Scientist: Which surface does this antibody Fv cover on its target, a DUF3592 domain-containing protein from an Acidobacteriota bacterium?

The target sequence is: MRLNWFNRLIYKLRGRDPMAEYLAWLIQFGRIAEGRILDFNHDDSMTTIFFRYNVANVDYETSQKLTPEQIKRAHQYIPGAIVSVRYDPKNPGSSLVT

The starting design is: VH: EVQLVQSGAEVKKPGSSVKVSCKASGGSFSNYLVSWVRQAPGQGLEWMGGYIQVFDVANYAQKFQGRVTITADESTSTAYMELSSLRSEDTAVYYCARDIKRPLKKERKKKPLKEYWGQGTLVTVSS VL: DIQMTQSPSSLSASVGDRVTITCRASQSISDLLNWYQQKPGKAPKLLIYDADSLASGVPSRFSGSGSGTDFTLTISSLQPEDFATYYCQQLYSPPFTFGQGTKLEIK

Predicted complex (target, then binder):
């Protein structure tokens, strides 16, 4: 998500995080695709998952850091696992795994 | 250079258990899927299960569910596979493998990949 | 479980021949398929990952193709050291099953 300097200032003054709000929007309003976990990487106490999903016959591959809640559910994010992907229909490469 | 060294051959009686070790030198298992694969004499490769240490998650082929346990010890860089209630058809060479890290499509050509396998451990089950 | 079926089960070929081995999945596995070479008394060696990508140190005469259910391993000019058994493995969904193997004999 790209914000101009004015919008970034407004979020800052309101004590809001525009990336967190976009991710919350994706969870609530993003379109749903079936994704598949391809691999993972664990580095400096951070765990990243790599996943693939298809939208309109286009394959998207991307990664995501697991949240602390997702780490508690790590068995759901092993290679080969099927996951629910929320994506932005106007920018389908922008997504998150729930 | 990573090298996987497995424990030595074993002869077991039916009904007993075997625990095979797989030590990584020059690397570790914690950030990888570790697979155990067996091969009966004259037969093909059979995937038994895998373990991801950082998630503490194992996944076993249904055929072995309830009889196999795959674990790892980070402090010694050693993976283990234990198979219980042994039968004569469990006679096989048992391999450990550290699976590759799969690159994203855009990075595929940057990084030639090597998968590491142990030398194999023959387990013979006979009365 | 996803079944992997290789064809042929065995074949004989001469040095310099072009050899193809096929692998069929019981359902679509996208491109998530590895090819292995195994020589007698040795551990398997990864040749091809993700259907078409060469592993480290693998000669360029080896190539892979396919997606979905049908996959092919090709050796463009067979060499004496290519005597081995070849396996495919799907990495799409656990259990990560292997094909039954293809034994390649060199005349």

Colleague: It covers a set of strands and a neighbouring helix and loop. Heavy CDR2 lies against a largely hydrophobic patch around target F40, A74 and I78, while heavy CDR1 meets target N41 and H42. Heavy CDR3 reaches target D39, F50 and E61, and the light chain meets target R36, L38 and R52. Numbering is sequential along each chain. Every structure and binding outcome here is computed rather than measured.

Scientist: What's the verdict on heavy N31R with light D31I?

Colleague: Unfavourable, with much weaker predicted binding. Heavy N31 hydrogen-bonds to target N41 and the H42 backbone, and light D31 forms a salt bridge with target R52. Arginine may be too long for the former site, and isoleucine cannot pair with a charge, but the variant has no reliable pose to confirm either idea. The start remains the running best.

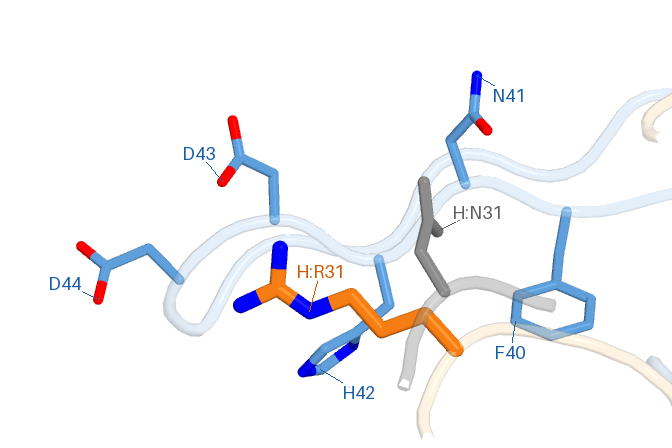
Heavy N31R near target N41 and H42, with the old side chain gray, the new one orange and target residues blue. Each close-up shows one of several predicted models, with close polar atoms joined by dashes; the text follows the consensus of the predictions, so the two can differ.

Scientist: Does heavy Y32F with heavy R102S gain or lose affinity against the running best?

Colleague: It loses a great deal of predicted affinity. Heavy Y32 only grazes target F40, and heavy R102 bonds to target D39 through its own backbone, as serine could too. These contacts don't explain the loss, and the variant's placement is uncertain.

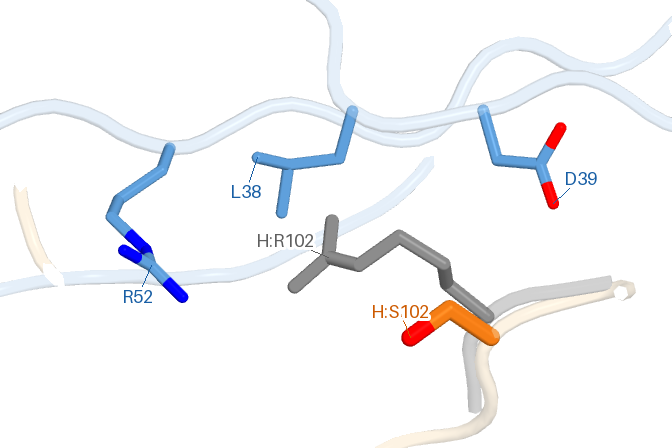
Heavy R102S, laid onto the earlier design's pose, near target L38, D39 and R52.

Scientist: Would ordering heavy V54T, F55W and I100F give me a better binder?

Colleague: No, a far worse one is predicted, with no dependable pose. Heavy V54 rests against target F40 and H42, heavy F55 against target F40, T47, A74 and I78, and heavy I100 skims target D39. Added polarity or bulk may suit the hydrophobic patch poorly, though no substitution is isolated.

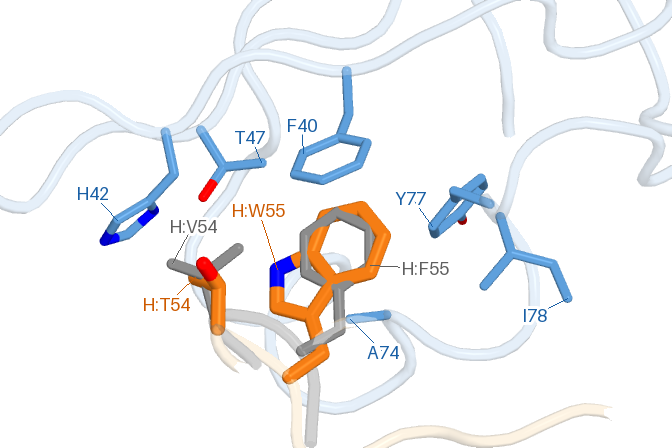
Heavy F55W and V54T near target F40, H42, T47, A74 and I78.

Scientist: How do heavy F55L, E107K and R108K fare together?

Colleague: Badly: modelled binding is much weaker. Leucine removes heavy F55's ring from that patch, while heavy E107 and R108 have no stable target contact beforehand. The charge reversal might disturb an already lysine-rich loop, but without a trustworthy pose the cause stays open.

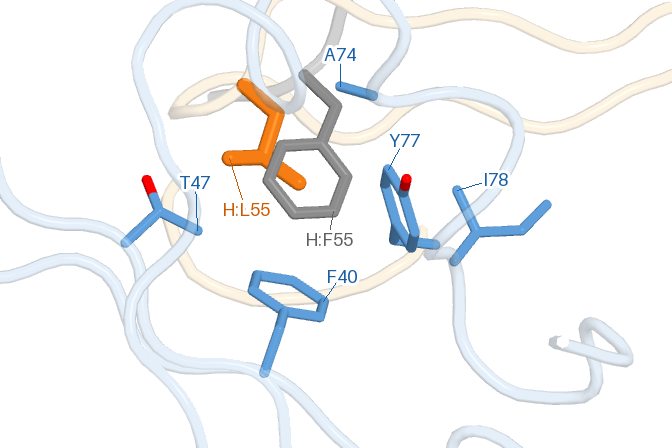
Heavy F55L near target F40, T47, A74 and I78.

Scientist: Explain whether heavy I52Y, K101R and R102L gain or lose affinity.

Colleague: They lose heavily in the prediction. Heavy I52 sits against target F40, I78 and P79, where tyrosine may be too large. Heavy K101 pairs with target D39 and bonds to the F40 backbone, and heavy R102's backbone also engages target D39. Replacing both could upset that geometry, though the new contacts can't be established.

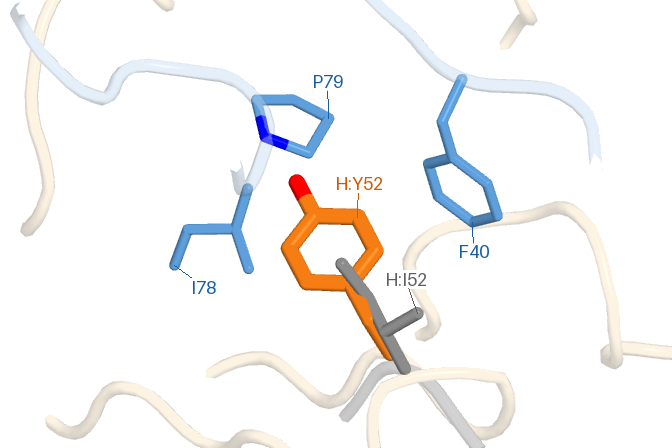
Heavy I52Y near target F40, I78 and P79.

Scientist: Would heavy Y32H, heavy L104F and light Y92N improve on what I have?

Colleague: No, a worse binder is expected. Heavy H32 still brushes target F40, heavy F104 keeps target F50 and E61 and adds T62, and light N92 preserves tyrosine's bonding and packing with target R36. Elsewhere, heavy R102 gains a hydrogen bond to the target L38 backbone, and heavy N31 loses its packing against target H42. With so much retained, the contacts don't clearly explain the decline.

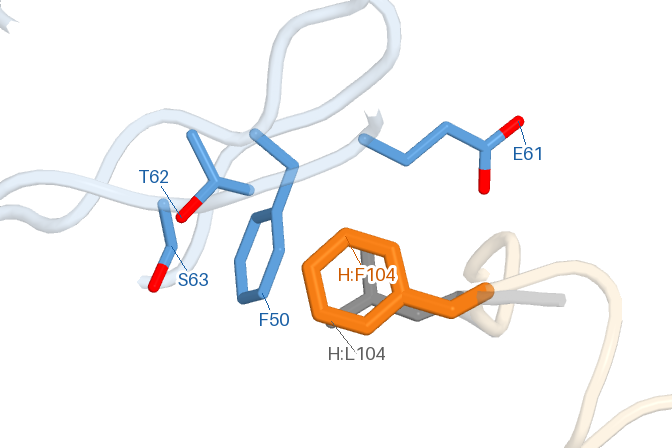
Heavy L104F near target F50, E61 and T62.

Scientist: What's the verdict on light S30G with light D31N?

Colleague: Unfavourable, with far weaker computed binding. Glycine loses serine's hydrogen bond to target R52, and asparagine reduces the salt bridge with that arginine to a hydrogen bond. Heavy F55 also comes away from target I78. This suggests that target R52 prefers a negative partner with a hydroxyl beside it.

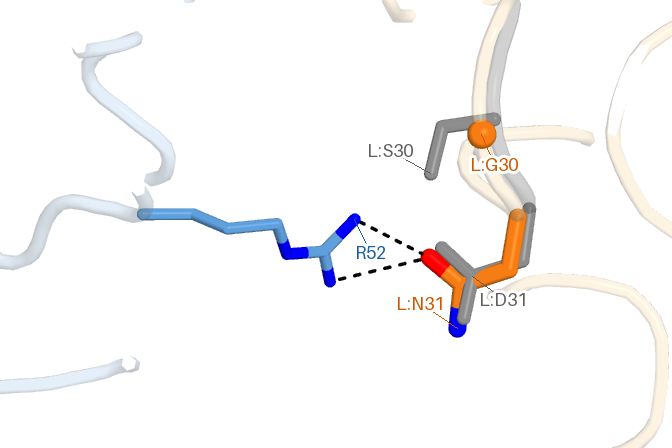
Light D31N and S30G near target R52.

Scientist: Does affinity rise or fall with heavy Y32H and light L32F?

Colleague: It is predicted to fall sharply. Heavy Y32 hardly reaches target F40, whereas light L32 lies against target L38. A rigid ring might crowd that spot, but the variant can't be placed reliably, and heavy Y32H may contribute too.

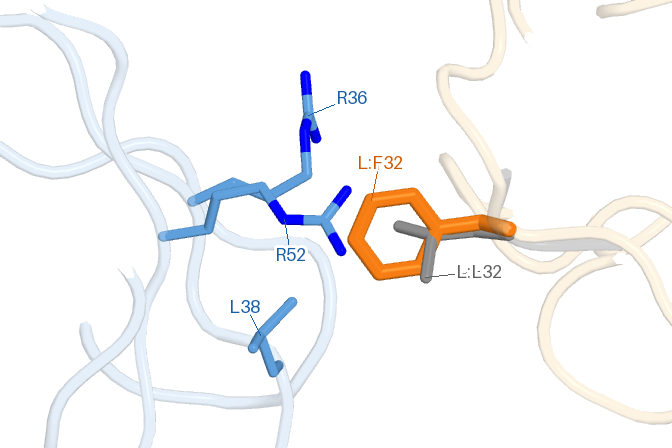
Light L32F near target R36, L38 and R52.

Scientist: Would ordering heavy L104Y with light S93R get me a better binder?

Colleague: No, a much worse one in the modelling, with an unresolved pose. Heavy L104 contacts target F50 and E61, and light S93 sits at the edge of target R36. Tyrosine may fit less well than leucine, and the new arginine could repel the target's.

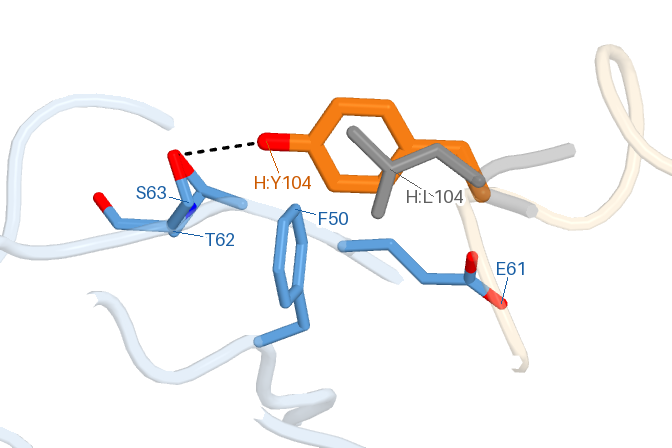
Heavy L104Y near target F50, E61 and T62.

Scientist: How does the trial of heavy N59D with light D31E turn out?

Colleague: Unfavourably: predicted binding weakens. Heavy D59 settles against target I78, which asparagine only grazes. Light E31 keeps the salt bridge to target R52 but comes close to target E61. Repulsion between those acids, or a charge placed against isoleucine, could account for the loss. The start is still the running best.

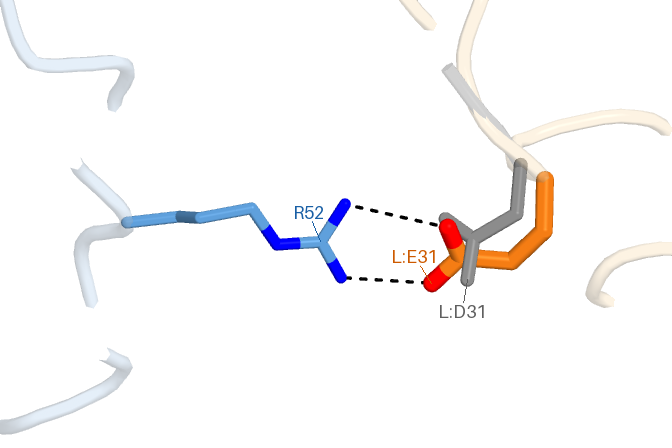
Light D31E near target R52.

Scientist: Do heavy F55L, heavy I100P and light P95V gain or lose affinity?

Colleague: They gain predicted affinity, and all three enter the running best. Heavy L55 keeps target T47 and A74 but gives up F40 and I78. Heavy P100 skims target D39 as isoleucine does, and light 95 has no stable target contact either way. Heavy V57 gains packing with target A74, and heavy N59 with target I78, while heavy I52 loses target P79 and heavy K101 its salt bridge to target D39. The loops may be seating differently. Heavy F55L also appears in a losing trial, so it can't take the credit alone.

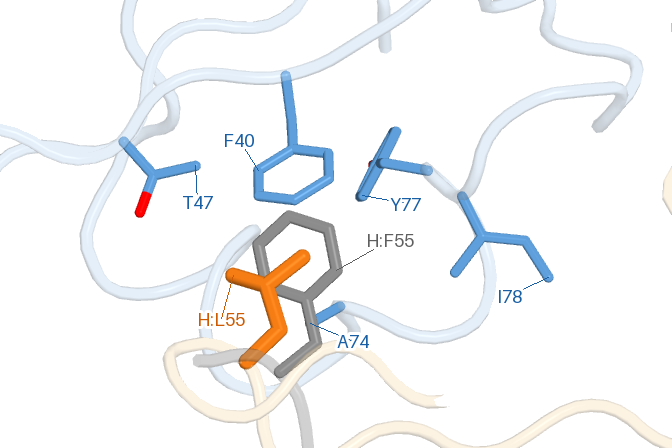
Heavy F55L near target F40, T47, A74 and I78.

Scientist: Would adding heavy N31M, light D31Q and light S93N give me a better binder?

Colleague: No, a far worse one is expected. Methionine's side chain can't reproduce heavy N31's hydrogen bonding with target N41 and H42, and glutamine lacks the charge to pair with target R52. Light S93 only brushes target R36 and G80. Lost polar contacts are plausible culprits, though no credible pose emerges.

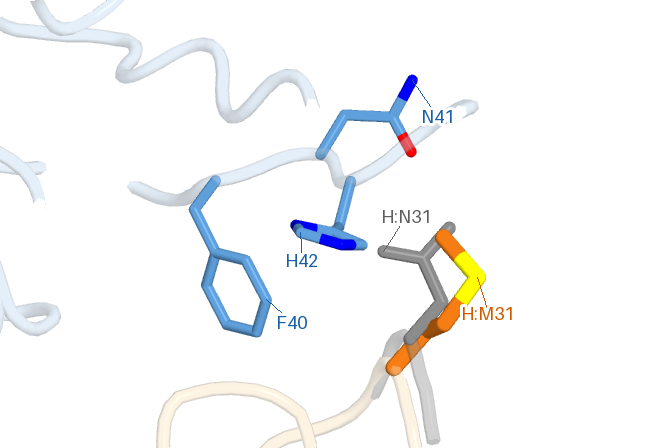
Heavy N31M near target F40, N41 and H42.

Scientist: What's the verdict on heavy L55F with light S93K?

Colleague: Unfavourable, with much weaker modelled binding. Phenylalanine regains target F40 and I78, and heavy K101 its salt bridge. However, heavy V57 loses target A74, heavy N59 loses target I78, light P94 loses target G80, and heavy R102 approaches the similarly charged target R52. Light K93, like serine, merely grazes target R36 and G80, but its charge may be unwelcome there. Either substitution could be responsible.

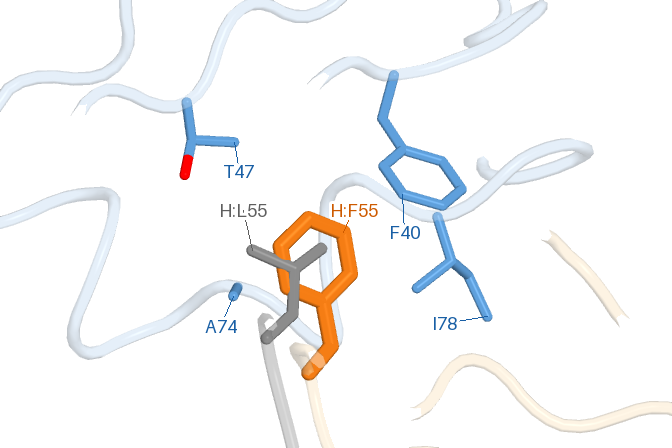
Heavy L55F near target F40, T47, A74 and I78.

Scientist: Explain whether heavy N31S, heavy R108K and light D31S gain or lose affinity.

Colleague: They lose a lot of computed affinity. Heavy S31 drops the hydrogen bonds to target N41 and H42, and light S31 scarcely reaches target R52. In the running best, heavy R108 forms a salt bridge with target E61 while lying near target R52; lysine does neither. Serine seems too small to replace either residue, although the effects aren't separated.

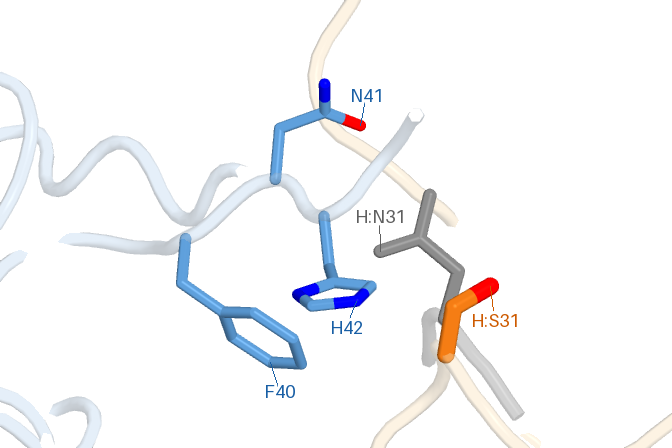
Heavy N31S near target F40, N41 and H42.

Scientist: Would ordering light L91W with light F96Y give me a better binder than I have now?

Colleague: Yes, a better one is predicted, and both substitutions are kept. Light 91 makes no lasting target contact before or after, and light 96 loses its faint touch on target P79. Light P94 gains target I78, while heavy L55 loses target T47 and light L32 loses target L38. The larger side chains may reshape light CDR3, but direct contacts don't explain the gain.

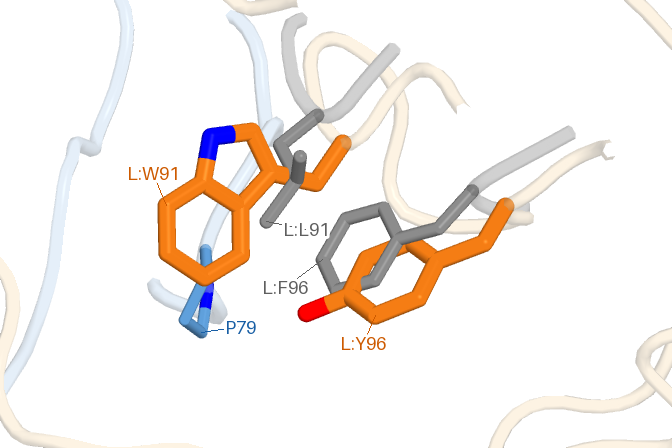
Light F96Y and L91W near target P79.

Scientist: Which design is best overall?

Colleague: The one carrying heavy F55L and I100P with light L91W, P95V and F96Y. It is predicted to bind far better than the start, and its interface is modelled with confidence.

Its sequence is: VH: EVQLVQSGAEVKKPGSSVKVSCKASGGSFSNYLVSWVRQAPGQGLEWMGGYIQVLDVANYAQKFQGRVTITADESTSTAYMELSSLRSEDTAVYYCARDPKRPLKKERKKKPLKEYWGQGTLVTVSS VL: DIQMTQSPSSLSASVGDRVTITCRASQSISDLLNWYQQKPGKAPKLLIYDADSLASGVPSRFSGSGSGTDFTLTISSLQPEDFATYYCQQWYSPVYTFGQGTKLEIK

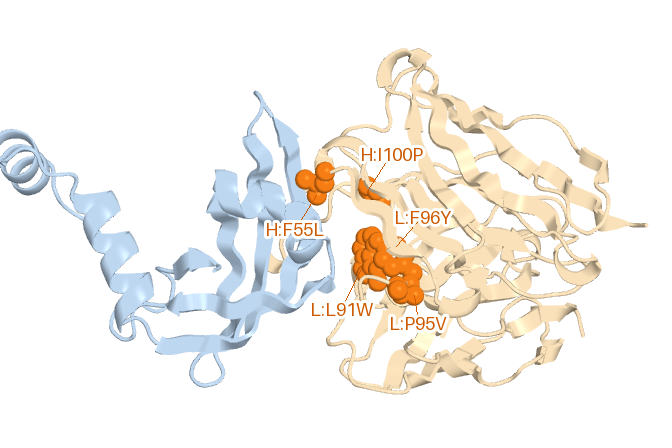
The whole final complex, with the target pale blue, the binder pale orange and side chains that differ from the start as orange spheres.

Scientist: So what does this target want from a binder?

Colleague: The predictions favour closely matched polar partners: asparagine at heavy 31 for target N41 and H42, and serine and aspartate at light 30 and 31 for target R52. Light Y92 engages target R36, while heavy K101, R102 and K105 make hydrogen bonds involving backbone atoms along the target's strands.

For packing, they favour aliphatic side chains at heavy 52, 54, 55 and 57 over target F40, A74 and I78, leucine at heavy 104 on target F50, and light P94 on target I78 and G80. Both improving trials also alter CDR3 positions with little or no target contact, so loop shape probably matters.

They argue against replacing heavy N31 or light D31, even with close relatives, against aromatics at heavy 52, heavy 104 or light 32, and against positive charge at light 93, beside target R36. Every trial combines substitutions, so each single-position preference is an inference.